# Designing a minibinder for a bacterial GST N-terminal domain-containing protein

The target is a bacterial GST N-terminal domain-containing protein. Its site combines a helix bearing hydrophobic and acidic side chains, a strand and nearby loops, and a stretch rich in basic residues.

Target sequence: MDLKVYYSHKPFWRAEVLRVSLFIGGIAFDDVRITMEEFEEVILTGKLRKSITIPFHQLPVLEVDGEIIGQTAGIARYCGKLSNLYPKDDLLASKVDQIIDTATDITNLVSPTVREKDKNIKRKMREKLTNKLLPRWFTYLEKILEKNKHSNWFVDNKMSIADIAIWRLLGWFKSGILEGVPTDISESYPKLNNIHTEVQKHPKVQEWMLKTYGKEI

Starting 90-residue minibinder: GKMEKRAAEIAVDVVQRFAEENGLDIETMNKVFNEVEEELDEKGTKLDKEEIIELFREIAKKYFDKEMVDYIVKGFEHAFNLAMEVLKQQ

Predicted starting complex, target first:
Amino acid sequence: MDLKVYYSHKPFWRAEVLRVSLFIGGIAFDDVRITMEEFEEVILTGKLRKSITIPFHQLPVLEVDGEIIGQTAGIARYCGKLSNLYPKDDLLASKVDQIIDTATDITNLVSPTVREKDKNIKRKMREKLTNKLLPRWFTYLEKILEKNKHSNWFVDNKMSIADIAIWRLLGWFKSGILEGVPTDISESYPKLNNIHTEVQKHPKVQEWMLKTYGKEI
Amino acid sequence: GKMEKRAAEIAVDVVQRFAEENGLDIETMNKVFNEVEEELDEKGTKLDKEEIIELFREIAKKYFDKEMVDYIVKGFEHAFNLAMEVLKQQ
Repeated sequence: MDLKVYYSHKPFWRAEVLRVSLFIGGIAFDDVRITMEEFEEVILTGKLRKSITIPFHQLPVLEVDGEIIGQTAGIARYCGKLSNLYPKDDLLASKVDQIIDTATDITNLVSPTVREKDKNIKRKMREKLTNKLLPRWFTYLEKILEKNKHSNWFVDNKMSIADIAIWRLLGWFKSGILEGVPTDISESYPKLNNIHTEVQKHPKVQEWMLKTYGKEI
Repeated sequence: GKMEKRAAEIAVDVVQRFAEENGLDIETMNKVFNEVEEELDEKGTKLDKEEIIELFREIAKKYFDKEMVDYIVKGFEHAFNLAMEVLKQQ
């Protein structure tokens, strides 16, 4: 089985959940890091390297024996199943799915502020994120974790793609790239913040980071 | 001309998306984009492709070193050329 993950160099949750889950599972894959020109080709034409059709004109995509699959949540499930990081029980699987969907929802709250070019409008949007929107959604996630007693993970007592996705989503906020959003915003949510800690210190995740980036991310 | 101005606007948007998704300094990039868009609003219909590319380069130089300027200008020009092709098919 030939697996290829196509995304940029950024260790953003949408691609890292794929890359890291496959790596933890010992599943061989090509980690294809695209150029700016290739990204532009995808966005503007729906093609990559003139021949690969990208169905939603967006990345990441997974190639499985020549077949292209788009949309982060579906791809993450596929990678999680291959890597034993996605539950076989339907209810537990749905609990993983809701966390992945939440990562998408939170991302969609943040991304318009990143694209906003007017400094004053952006500042007000970032204030709303910091004071209202992120605290609301982090509270929801914290309560889910509080209900999952005696576990370090979102679902049952095993790490899954849910934890890996949130690890990198929180890494986005901790990086400092989002001016006006505190880098410590998740620290008021101790169980949620602990997801980041537990995934970060996982031996296979440490190995991945050092191998791929030469440092912790 | 009008088509070149429109292609430049599209190219700015695509390069902005790349910066957001790929870890470029989006805050500094947004300063470049704002200034480029202001110039395009003012005189964009009077500029050809080469003048638009040079406009972008001169603005980018205010904020980035030569290596980064060359990188983002290359990306902007590539996106501009693709946008022109898409617009001609409409």

All structures and binding effects described here are computed, not measured. Each candidate is built on the best design so far and compared with it, and substitutions are always in the binder.

## Q16E and N30H

Binder Q16 hydrogen-bonds to the backbone of target R115, and binder N30 to that of target V114 and E116. The predicted effect is negative. Both new side chains meet target K117, the glutamate through a salt bridge, which may not make up for the lost backbone bonds.

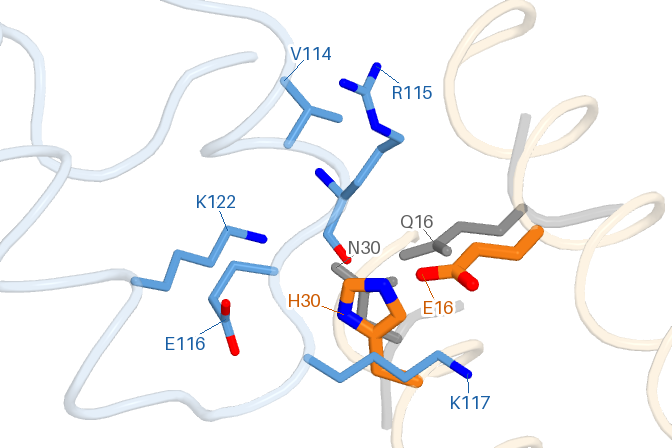
Q16E and N30H near target R115 and K117, with old side chains gray, new ones orange and target residues blue. Only one of the repeated predictions is pictured each time, with dashes for its possible hydrogen bonds; the description keeps to bonds found in a majority of the models.

## Q16L and R17W

In helix 1, Q16 bonds to target R115, while binder R17 rests against target F39 and I43. This pair has a negative predicted effect. Tryptophan keeps arginine's partners, but leucine moves to target K117. Its side chain cannot hydrogen-bond, a possible cause.

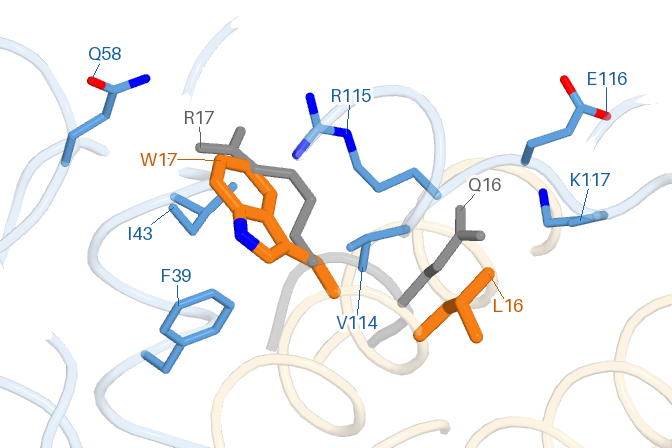
Q16L and R17W beside target F39, I43, R115 and K117.

## E27Q and H78I

Binder E27 forms a salt bridge with target K122, and binder H78 touches target E37 and hydrogen-bonds to E40. The predicted effect is strongly negative. No reliable bound arrangement emerges, so there are no new contacts to interpret.

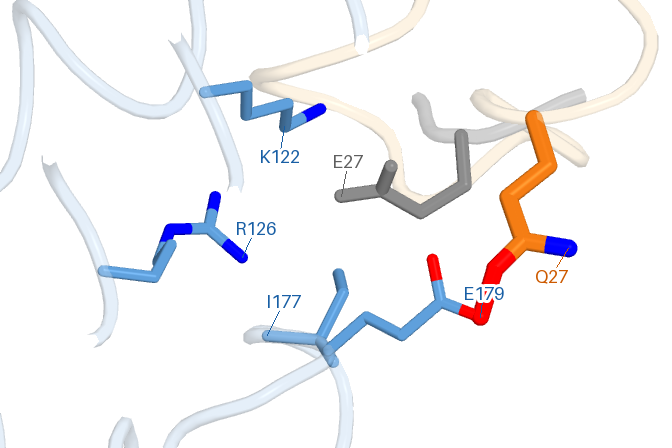
E27Q with target K122 and E179.

## E27Q and I72L

Binder E27 pairs with target K122 but lies near acidic E179; binder I72, in helix 4, has no lasting target contact. Here the predicted effect is neutral, and the starting design stays. Glutamine hydrogen-bonds to target E179, perhaps a fair trade for the salt bridge. This tolerance points to H78I as the likelier problem in the previous candidate.

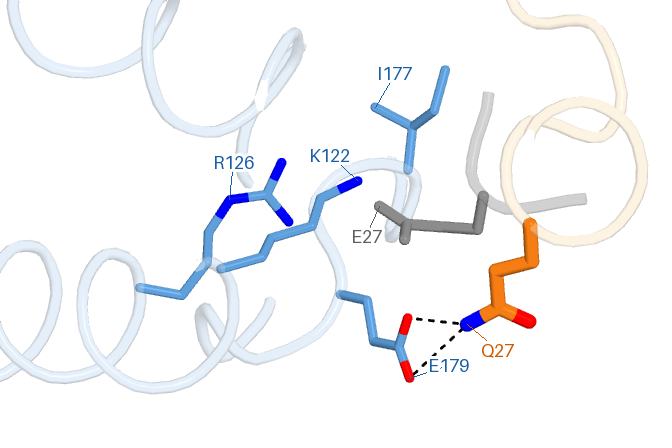
E27Q near target K122, R126 and E179.

## F18W and A19F

In helix 1, F18 lies against target M36 and F39, while binder A19 makes no stable target contact. The predicted effect is positive, and both substitutions carry forward. Tryptophan keeps those partners and also reaches target S8, I34 and T35; binder F19 stays off the interface. The broader ring plausibly covers more surface, though its contribution is not isolated.

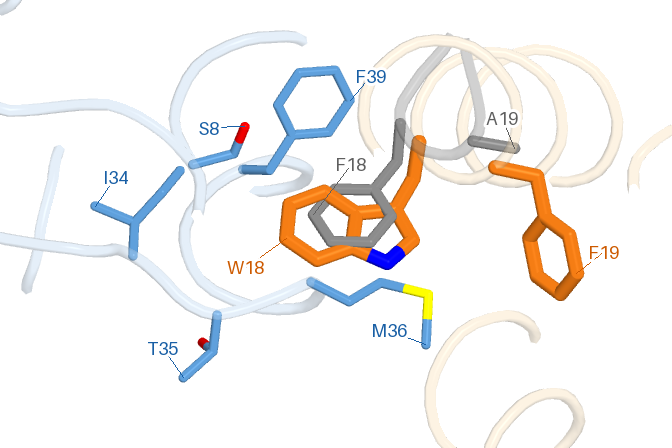
F18W and A19F with target S8, I34, M36 and F39.

## E20V and G75A

Binder E20 now touches target V114, and G75, in helix 4, grazes target M36, E37 and E40. Together the substitutions have a negative predicted effect. Valine still meets target V114, and alanine settles on M36. The backbone of binder A79 loses its hydrogen bond to target E40, possibly because the added methyl shifts helix 4.

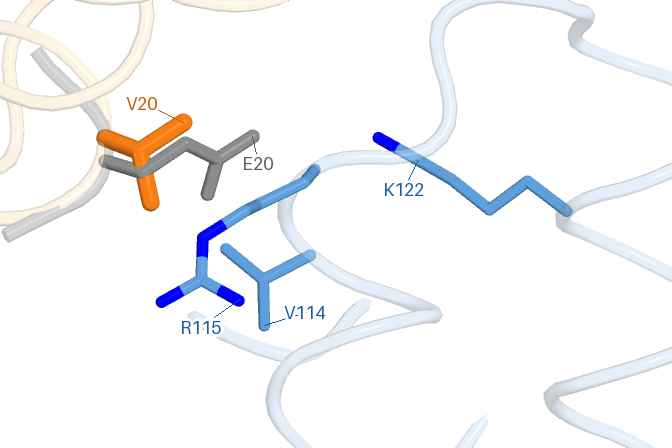
E20V beside target V114, R115 and K122.

## E21F and N22V

Binder E21 leans on target F39, and binder N22 hydrogen-bonds to target S8. With a positive predicted effect, this candidate becomes the best design so far. Phenylalanine nestles among target Y7, S8, F39 and L59, and valine meets H9. This largely hydrophobic patch probably suits an aromatic ring better than a carboxylate.

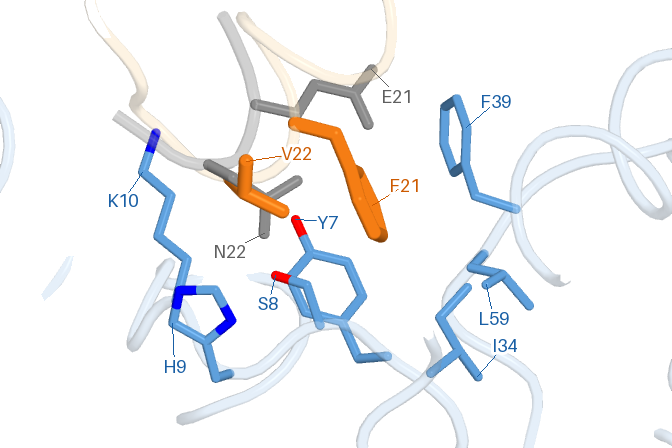
E21F and N22V among target Y7, H9, F39 and L59.

## R17L and N30K

Binder R17 contacts target F39 and I43; N30, in helix 2, contacts target K117. The predicted effect is neutral, so neither substitution is kept. Leucine retains only F39. Lysine bonds to the backbone of target V114 and E116 but approaches positively charged K122, so gains and costs may cancel.

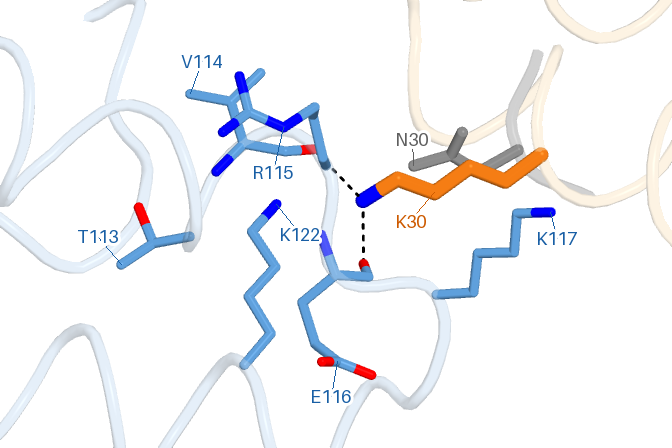
N30K alongside target V114, E116 and K122.

## F21I and K74A

Binder F21 sits among target Y7, S8, F39 and L59, whereas binder K74 only skims target E37. The predicted effect comes out negative. Alanine remains marginal, while isoleucine loses S8 and L59, suggesting that it lacks the ring's reach.

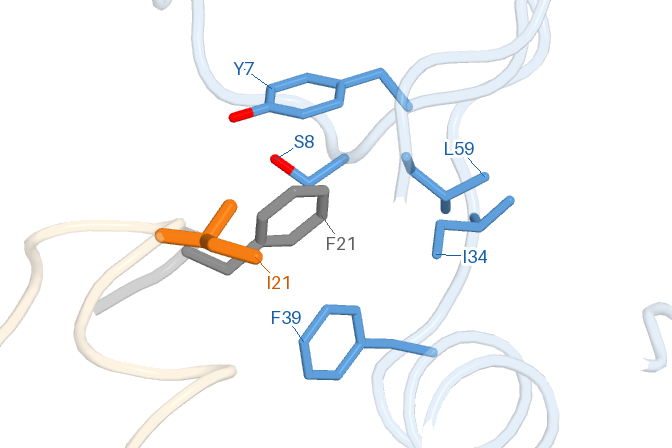
F21I with target Y7, S8, F39 and L59.

## F21G and N34I

Binder F21 fills the patch around target Y7 and F39, and binder N34 hydrogen-bonds to the backbone of target K117. Replacing them has a negative predicted effect. Glycine merely brushes target K10 and I177, and isoleucine touches K117 without the bond. Either loss could contribute.

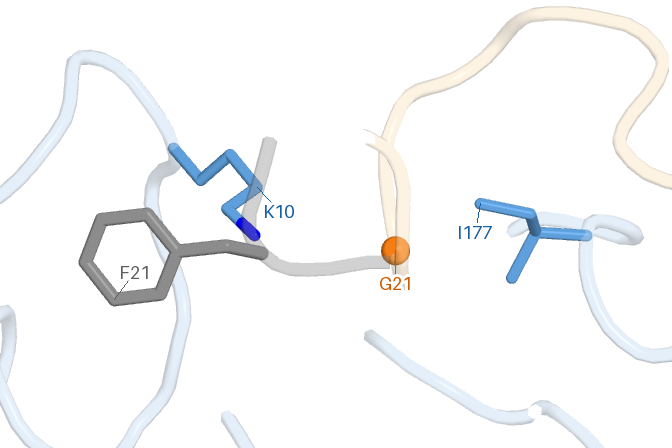
F21G near target K10 and I177, with the old binder overlaid on the new pose.

## W18V and V22Y

Binder W18 covers target T35, M36 and F39, and binder V22 touches target H9. For this pair the predicted effect is negative. Valine meets target M36 and E40, while tyrosine packs broadly and bonds to the backbone of target I34, T35 and M36. These additions apparently cannot replace the tryptophan.

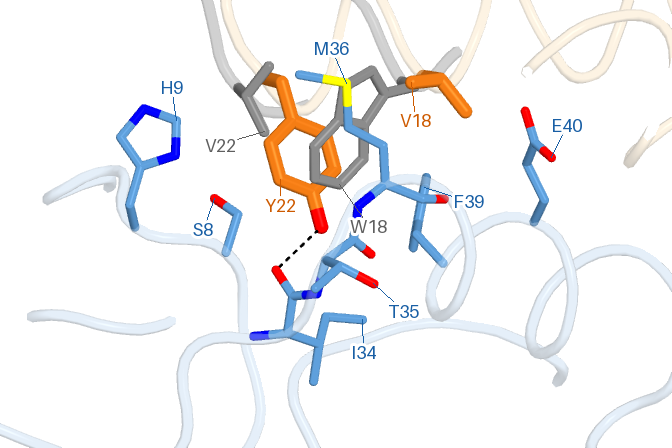
W18V and V22Y around target H9, T35, M36 and F39.

## R17K and F33H

Binder R17 lies on target F39 and I43, while F33, in helix 2, hardly reaches target K117. The predicted effect is positive, and both substitutions are retained. Lysine keeps F39, histidine rests against K117, and the backbone of binder F21 gains a hydrogen bond to target S8. The binder may seat better, but neither substitution can take the credit alone.

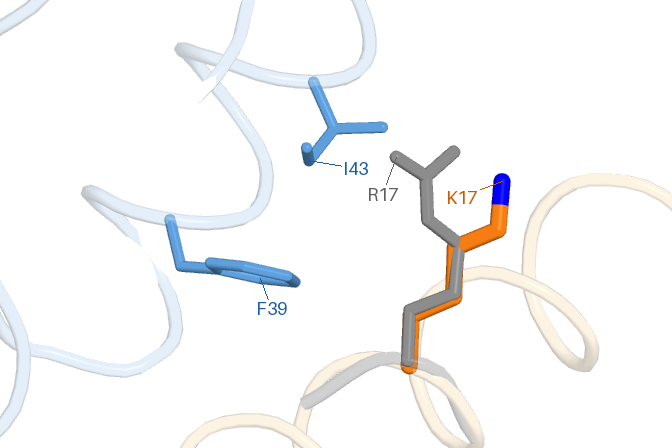
R17K next to target F39 and I43.

## L82F and V86I

In helix 4, L82 fits against target E40, E41 and L44, and binder V86 lightly touches target L44 and T45. Enlarging both gives a negative predicted effect. Phenylalanine trades E40 for T45, and isoleucine contacts L44. The extra bulk may fit the target helix less well.

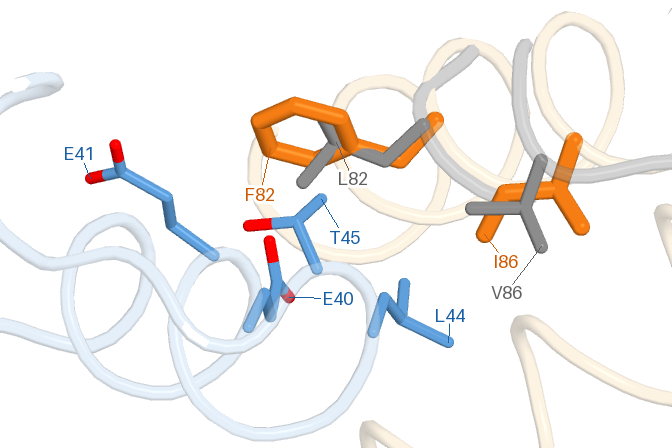
L82F and V86I facing target E40, E41, L44 and T45.

## V22N and H33Q

Binder V22 and H33 touch target H9 and K117, respectively. This candidate's predicted effect is neutral, and it is set aside. Asparagine meets target S8 and bonds to the H9 backbone, while glutamine keeps K117. That asparagine is tolerated again suggests E21F mattered more than N22V.

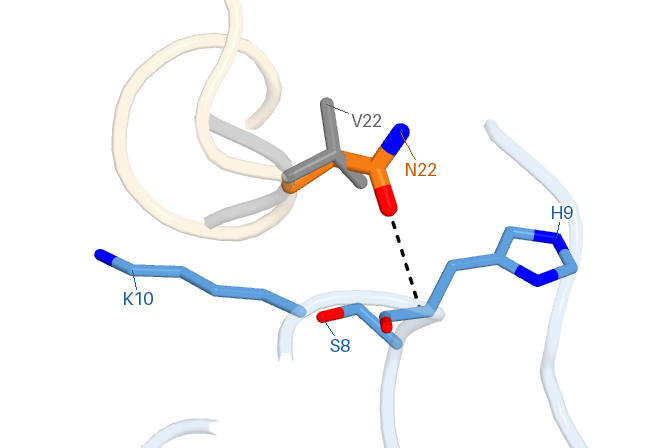
V22N beside target S8, H9 and K10.

## F21I and H33Y

Binder F21 now contacts target Y7, S8, I34, F39 and L59, and binder H33 contacts target K117. The predicted effect is negative. Isoleucine holds only Y7 and F39, again suggesting that the ring matters. Tyrosine keeps K117, but binder E37 loses its salt bridge there, which may also count.

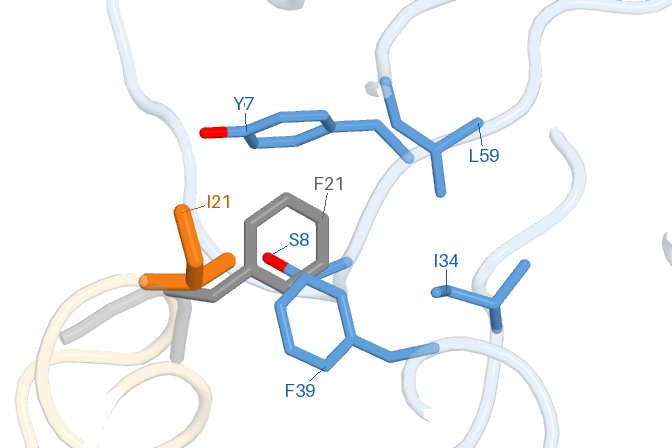
F21I among target Y7, I34, F39 and L59.

## E20Y and E27Q

Binder E20 and E27 form salt bridges with target R115 and K122, respectively. Removing both charges is neutral in predicted effect, and the best design so far stands. Tyrosine lies along target V114 and R115 and hydrogen-bonds to S111, while glutamine bonds to target E179. These contacts may offset the lost bridges.

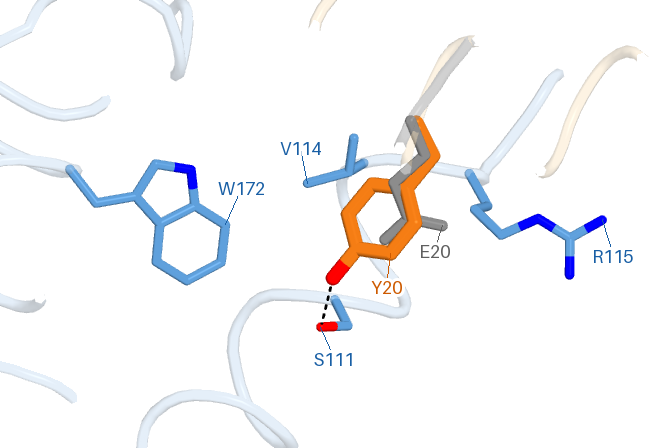
E20Y with target S111, V114 and R115.

## I26V and L82R

Binder I26 touches target V114, and binder L82 lies against target E40, E41 and L44. The predicted effect of the pair is negative. Valine keeps V114; arginine forms a salt bridge with E41 but gives up leucine's packing, which is probably worth more. Binder Q16 and F21 also lose hydrogen bonds to the target.

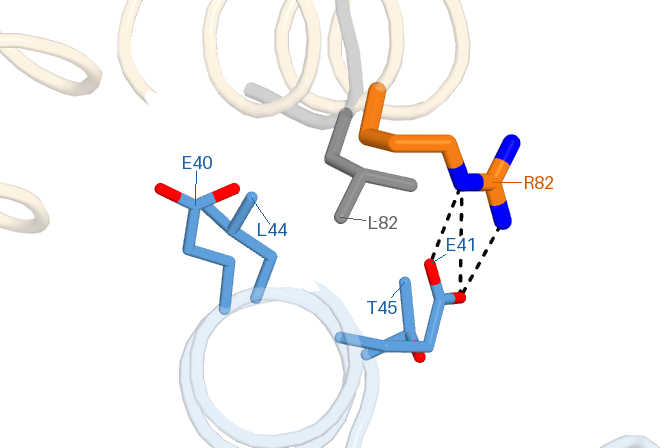
L82R opposite target E40, E41 and L44.

## The resulting design

The best design overall carries R17K, F18W, A19F, E21F, N22V and F33H. Their combined predicted effect relative to the start is strongly positive, and the interface is modelled with confidence.

Final sequence: GKMEKRAAEIAVDVVQKWFEFVGLDIETMNKVHNEVEEELDEKGTKLDKEEIIELFREIAKKYFDKEMVDYIVKGFEHAFNLAMEVLKQQ

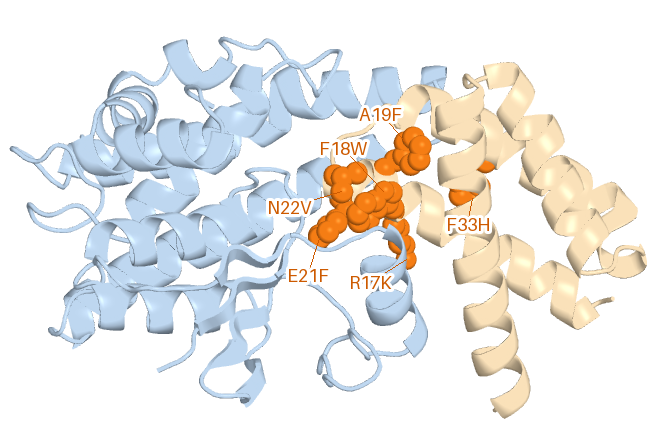
The final complex, with the target pale blue, the binder pale orange and side chains that differ from the start as orange spheres.

## What this target wants from a binder

Because substitutions come in pairs, preferences at single positions are inferences. The predictions favor large aromatics on helix 1: tryptophan at 18 over target M36 and F39, and phenylalanine at 21 reaching target Y7 and L59. They also favor keeping glutamine at 16 for the target R115 backbone, histidine at 78 for target E40, and leucine at 82 against target E40, E41 and L44. Lysine at 17 with histidine at 33 is favored as a pair, while binder positions 22 and 27 accept neutral amides.

The changes to avoid, by the same predictions, are small or branched aliphatic side chains at 18 and 21, loss of the hydrogen bonds at 16 and 78, and phenylalanine or arginine at 82. A new salt bridge is no assurance of better predicted binding when it costs packing or hydrogen bonds to the target backbone.